# A minibinder against a putative restriction endonuclease domain

The target is a bacterial protein annotated as containing a putative restriction endonuclease domain.

Target sequence: MATRVRAKPRPRTRRTPPTPSRRAPRYRFTPDQFEQMGRLGLFGDQRVELIGGEIVPMPPIGPEHSVGKTCSASAWQRRKQPTWHVRIDDPLRLGESEPVPDVAIVPGKPSDYRQQHPTTALLVIEIADTSLEYDRTEKMSLYAAAGIPEYWIVNLVERCLEVYREPVSPASGTAFDARYRALRYYGLEESVSPLFEPTLSVPVRALFEGEE

The binder is a 63-residue miniprotein with an N-terminal loop and two helices.

Starting binder: MKDYVPINLEIIKKKIYKEMKKLKKEDGDEESKEKLKELEEILDNVLEMIKEQKEEEEEEERR

This is the structural model for those sequences.
Amino acid sequence: MATRVRAKPRPRTRRTPPTPSRRAPRYRFTPDQFEQMGRLGLFGDQRVELIGGEIVPMPPIGPEHSVGKTCSASAWQRRKQPTWHVRIDDPLRLGESEPVPDVAIVPGKPSDYRQQHPTTALLVIEIADTSLEYDRTEKMSLYAAAGIPEYWIVNLVERCLEVYREPVSPASGTAFDARYRALRYYGLEESVSPLFEPTLSVPVRALFEGEE
Amino acid sequence: MKDYVPINLEIIKKKIYKEMKKLKKEDGDEESKEKLKELEEILDNVLEMIKEQKEEEEEEERR
């Protein structure tokens, strides 16, 4: 039985003429073009990410978001192992996108990625306040389409942890049709273990308030 | 169902023109010539993206 790997990527140089049909794709920025624009200084001080070939401004970070991000990063830094490292506000290069997750757990050492941003992660964490719907929809699908095995939303609005697992993509469609099959909510008094290190246990409250 | 707003490409276009004008003043530098070529290629894509956005806005207004 033949193994079907990947038929071929969507052509990036193919262009369609303007049409009366809505939502016909025409031009998108590739990750290479996006990174080149950044090197040329075209974004100035505006923080941006690339989502489905579109350049998206990232809003300023508020105090609660900053605390959640710092606490979440610290929880993982305290538990680090030689086989992975913690990245904070650093891009992942995922297909036609280059999102900037708040926190990501990435295989190997930081110096392994001197030439290119990581193309996968063991765990991606988004800290959600005003961005909750974006994190639950476009961002979730993007990470699922890339095969990221575990995705967390630290939900500052409802004060709970959302843990997404088991990414699936439909046979046809876009990255934005991908989903996770499993979702579990954890309250502040619970602890969670990541898939990549089942013996690690992180108190959920630590992601919101830190650890002593 | 889009929960984000793309960057204002008109602002990006203006920055490209500003940088190209600056590089043309630096006369004959090979590094400057290469950057100018890169900016011209990016500008083409930016102009096409702006054109597409304008067409989408016109279609939505007709609905």

The site on the target includes a strand running from Glu54 to Pro57, with Tyr134 nearby. It also takes in a largely nonpolar patch of Phe29, Met37, Leu40, Leu42 and Phe43, and a loop carrying Arg26 and Tyr27.

Every structure and effect described here is predicted, and none is measured. Each mutant is compared with the template, meaning the best design so far. Replacements are always in the binder.

## The loop along the target strand

The first mutant changes isoleucine 7 to proline. Ile7 shares a backbone hydrogen bond with target Ile55 and rests against both it and Pro57. Predicted affinity falls sharply, and the complex cannot be modelled with confidence. Proline lacks an amide hydrogen and restricts the backbone, which probably disrupts pairing with the strand.

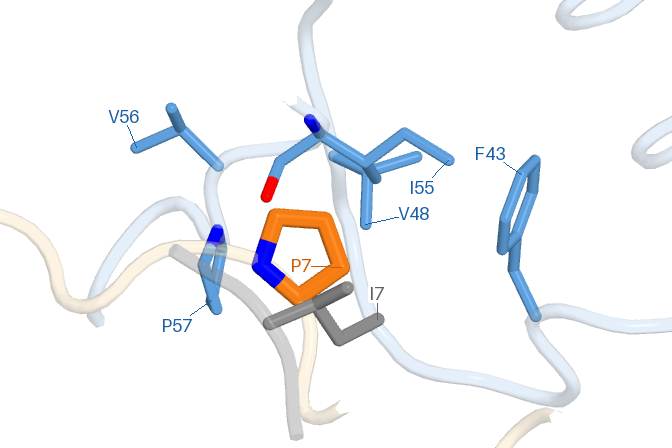
Isoleucine 7 to proline beside target Ile55 and Pro57, with the old side chain gray, the new one orange and target residues blue. The close-ups each come from a single predicted structure, whose polar contacts are dashed; a bond that most other predictions lack is treated as absent in the text.

Next, isoleucine 7 to threonine comes with glutamate 59 to threonine, where Glu59 only grazes target Thr19. The mutant scores below the template. In a shifted pose, Thr7 hydrogen-bonds to the target's Ile55 backbone but loses Pro57, and Thr59 has no lasting contact. A smaller, polar residue may cover the strand poorly, though the two effects cannot be separated.

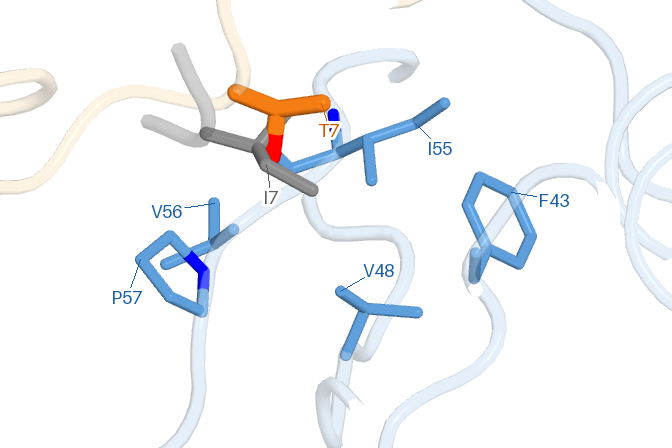
Isoleucine 7 to threonine near target Val48, Ile55 and Pro57.

Proline 6 to tyrosine alters a residue in light contact with target Glu54 through Pro57. The replacement is predicted to be very damaging. Tyr6 merely brushes Glu54 and Ile55, the binder moves, and its Tyr4 leaves target Val56. Proline's rigidity may be what holds this loop in shape.

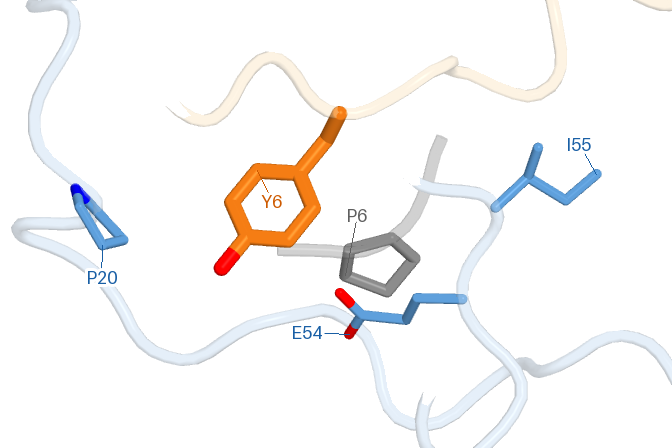
Proline 6 to tyrosine near target Glu54 and Ile55.

## Helix 1 and the Leu42 patch

Lysine 15 to glutamate reverses the charge of a residue lying on target Leu42. This mutant is predicted to bind more weakly. The pose shifts, and Glu15 hardly reaches Leu42. Glutamate offers less hydrocarbon to pack with, and nearby backbone carbonyls may disfavor its charge.

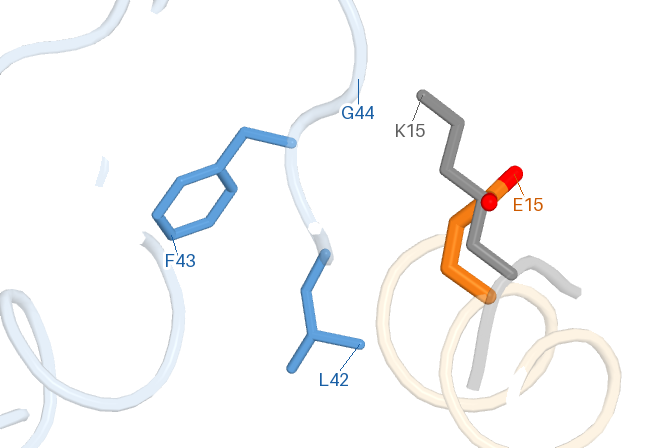
Lysine 15 to glutamate beside target Leu42, Phe43 and Gly44.

Isoleucine 12 to alanine is paired with glutamate 52 to leucine. The original residues contact target Phe43 and Arg26, respectively. The pair is inferior by the score. The binder adopts a different pose, with Ala12 on target Leu42 and Leu52 on Tyr27. Lost nonpolar bulk or lost charge beside Arg26 could be responsible.

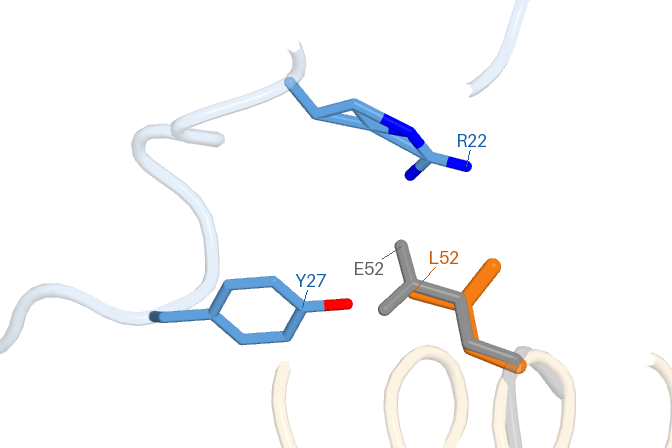
Glutamate 52 to leucine near target Arg22 and Tyr27.

Another mutant combines valine 5 to isoleucine with lysine 15 to arginine. Val5 skims target Val56 and Pro57, while Lys15 rests on Leu42. Predicted affinity rises, and this becomes the template. In a shifted pose, Ile5 stays peripheral, while Arg15 keeps the packing and hydrogen-bonds to the backbone of target Leu42 and Phe43. Arginine's reach and hydrogen-bond donors offer a plausible explanation, but neither replacement is tested alone.

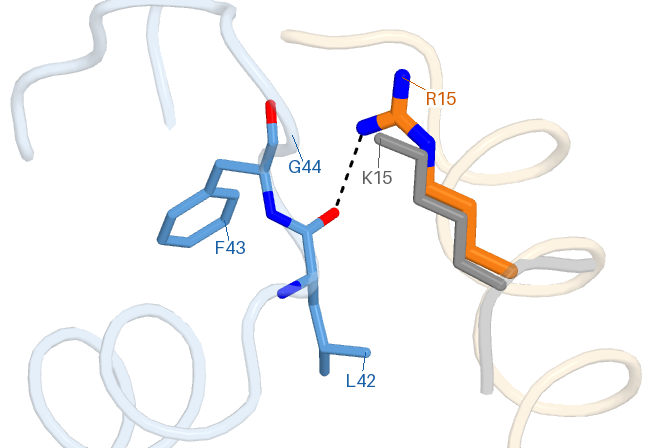
Lysine 15 to arginine beside target Leu42, Phe43 and Gly44.

## The strand contact and helix 2

Isoleucine 7 to valine trims a carbon from the residue on target Ile55 and Pro57. The mutant scores below the new template. Val7 retains that packing and the backbone bond, but binder Lys2 loses a salt bridge to target Glu54, and binder Asp3 loses Glu133 and Thr137. The shorter side chain may seat the loop less snugly.

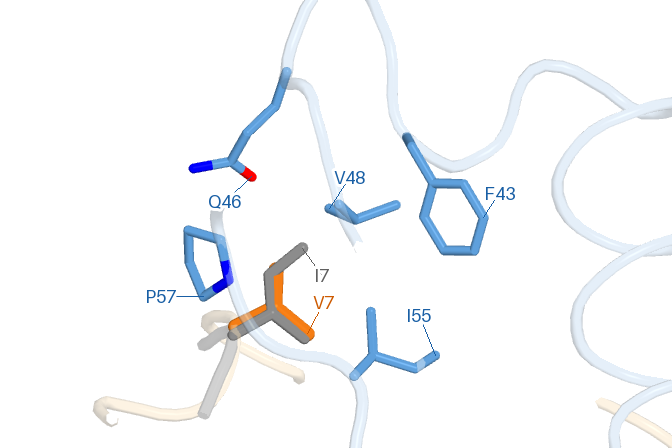
Isoleucine 7 to valine among target Phe43, Val48, Ile55 and Pro57.

Valine 46 to tryptophan enlarges a residue that sits against target Phe29. Binding is predicted to be much weaker. The binder shifts, and Trp46 loses Phe29, making only glancing contact with Tyr27. The indole ring is probably too large for the space.

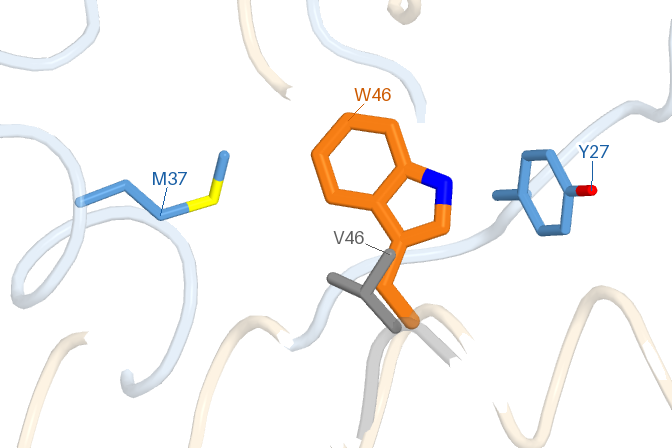
Valine 46 to tryptophan near target Tyr27 and Met37.

Glutamate 56 to glycine removes a side chain with no persistent target contact. The replacement is predicted to be tolerated, scoring about level, and the template stays. Gly56 makes no steady contact either, so this part of the helix seems to contribute little.

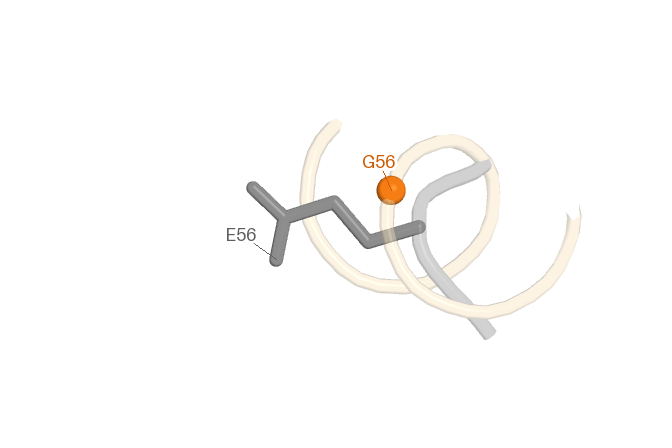
Glutamate 56 to glycine, with no target residue close enough to show.

## The nonpolar patch and its rim

Isoleucine 12 to phenylalanine accompanies arginine 63 to lysine. Ile12 contacts target Phe43, and Arg63 has no stable partner. Predicted affinity falls steeply. Lys63 remains free, while Phe12 touches target Met37, Leu42 and Phe43. However, the pose shifts and binder Lys2 and Asp3 lose contacts. Crowding by the ring is the likelier cause, although it is not isolated.

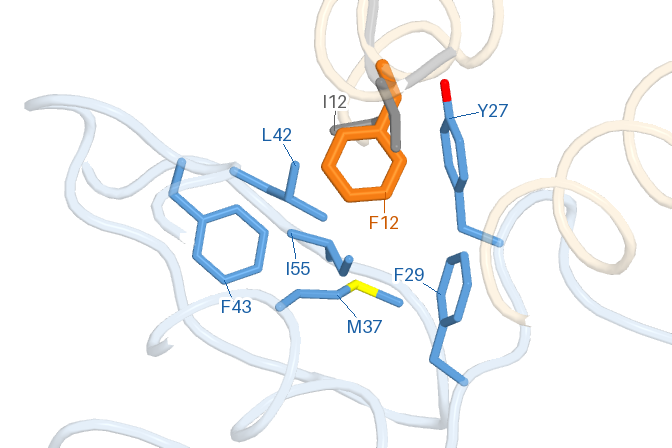
Isoleucine 12 to phenylalanine among target Phe29, Met37, Leu42 and Phe43.

Lysine 35 to glutamate and glutamate 52 to aspartate come together. Lys35 lies on target Leu40, and Glu52 on Arg26 and Tyr27. The score is essentially unchanged, and neither is carried forward. In a shifted pose, Glu35 leaves Leu40 and Asp52 forms a salt bridge with Arg26. Gains and losses may cancel.

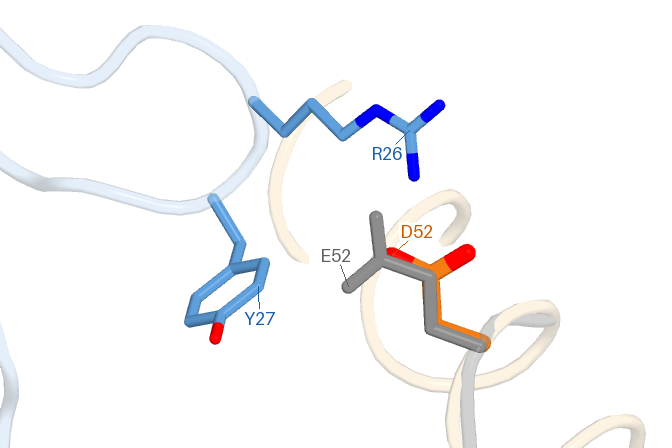
Glutamate 52 to aspartate beside target Arg26 and Tyr27.

## The loop and the surface around Tyr27

Proline 6 to tyrosine returns on the current template, where Pro6 lightly touches target Glu54, Ile55 and Pro57. It is far inferior by the score. Tyr6 just grazes Pro57, the pose moves, and binder Lys2 and Asp3 lose contacts. This again suggests that proline matters for the loop's shape.

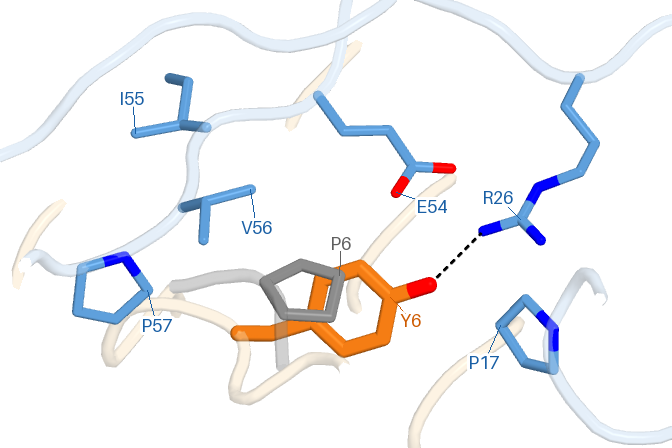
Proline 6 to tyrosine near target Glu54, Ile55, Val56 and Pro57.

Asparagine 45 to leucine changes a polar residue at the fringe of target Tyr27, Phe29 and Gln33. The mutant is predicted to bind more tightly and becomes the template. Leu45 settles against those same residues. A nonpolar, helix-friendly side chain probably suits the aromatic rings better than an amide does.

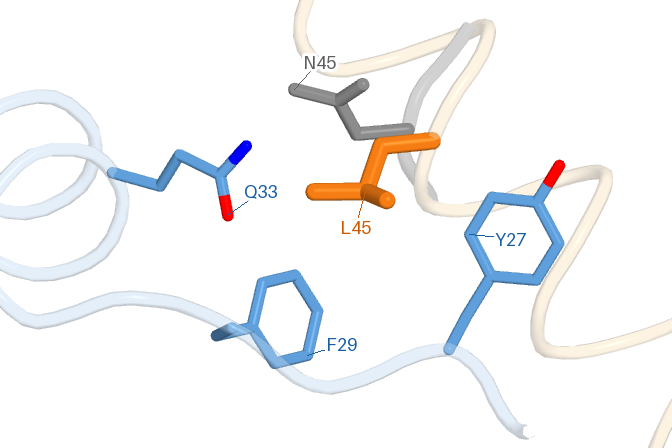
Asparagine 45 to leucine beside target Tyr27, Phe29 and Gln33.

Glutamate 48 to tyrosine replaces a residue resting on target Tyr27. Predicted affinity hardly moves, and the template is kept. Tyr48 finds no lasting contact, while binder Glu56 reaches target Arg26. The original contact appears dispensable.

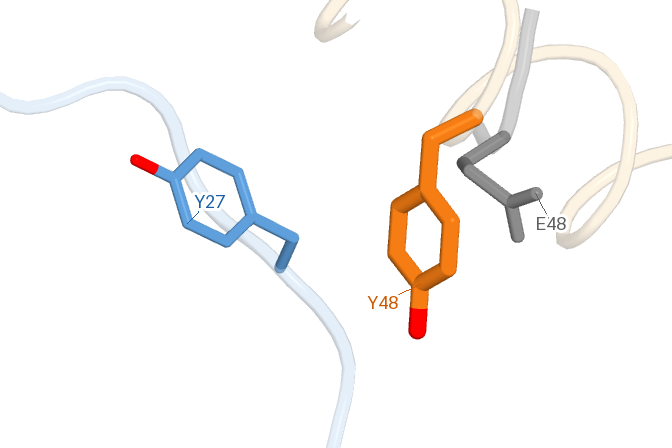
Glutamate 48 to tyrosine near target Tyr27.

Isoleucine 7 to valine is now made on this template, with Ile7 still on target Ile55 and Pro57. The replacement is predicted to be damaging. Val7 preserves the local contacts, but hydrogen bonds from binder Asp3 to target Glu138 and from binder Glu52 to target Tyr27 disappear. A looser fit is again a possible reason.

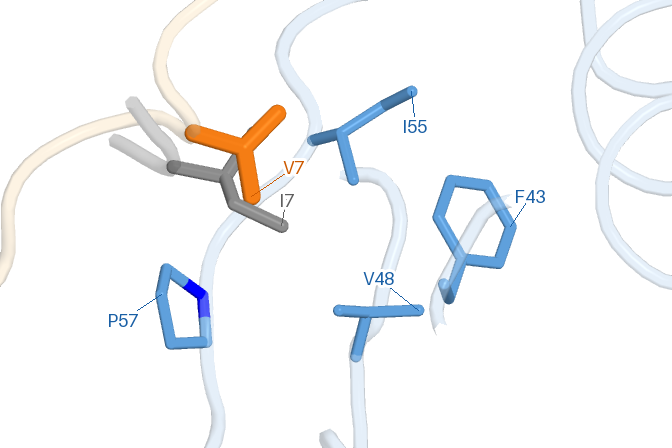
Isoleucine 7 to valine among target Phe43, Val48, Ile55 and Pro57.

Asparagine 8 to aspartate adds a charge just before helix 1, at a residue with no steady target contact. The mutant scores above the template and takes its place. Asp8 also stays clear of the target, but the pose shifts: binder Tyr4 gains target Pro59 and Ser131, while binder Lys2 and Asp3 lose contacts. The contacts do not clearly explain the gain. Aspartate may stabilize the start of the helix by capping it.

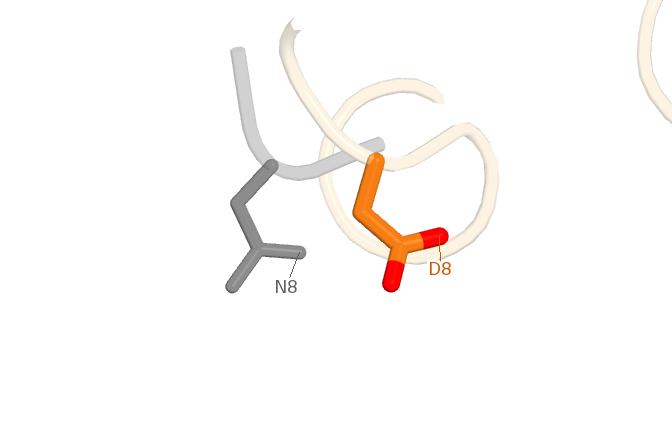
Asparagine 8 to aspartate, with no target residue near enough to show.

## What the target asks of a binder

The best design carries valine 5 to isoleucine, asparagine 8 to aspartate, lysine 15 to arginine and asparagine 45 to leucine. It scores far above the start, and its interface is modelled with confidence.

Best binder: MKDYIPIDLEIIKKRIYKEMKKLKKEDGDEESKEKLKELEEILDLVLEMIKEQKEEEEEEERR

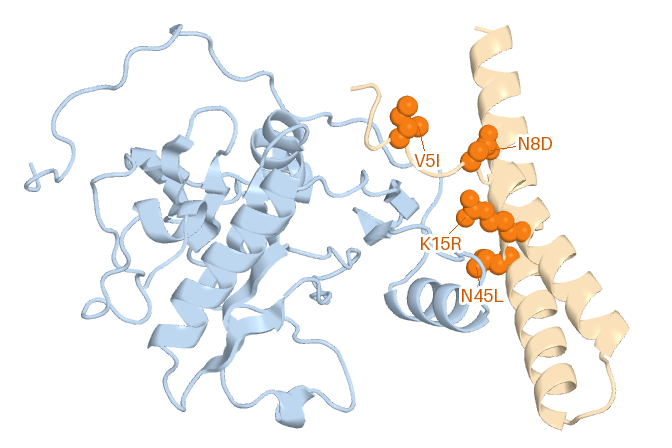
The final complex, with the target pale blue, the binder pale orange and side chains that differ from the start as orange spheres.

Along the target strand, the predictions favor a binder loop with Pro6 and Ile7, the latter pairing its backbone with target Ile55 and covering Pro57. Binder Tyr4, never varied, lies against target Val56, Pro59, Ser131 and Tyr134.

On the nonpolar patch, they favor medium-sized aliphatic side chains. Binder Ile12, Leu45 and Val46 meet target Phe29, as do the unvaried Leu9 and Met49. Binder Ile16, Leu39 and Ile42, also unvaried, extend the cover over target Met37, Leu40 and Leu42. At the rim, the preferred design has Arg15 hydrogen-bonding to the target's Leu42 backbone and Gln46, and it places Asp8 ahead of helix 1. Binder positions 48 and 56 appear permissive.

The predictions argue against proline or smaller side chains at binder position 7, tyrosine at 6, glutamate at 15 and tryptophan at 46. Less certainly, since those mutants carry other replacements, they also disfavor alanine or phenylalanine at 12.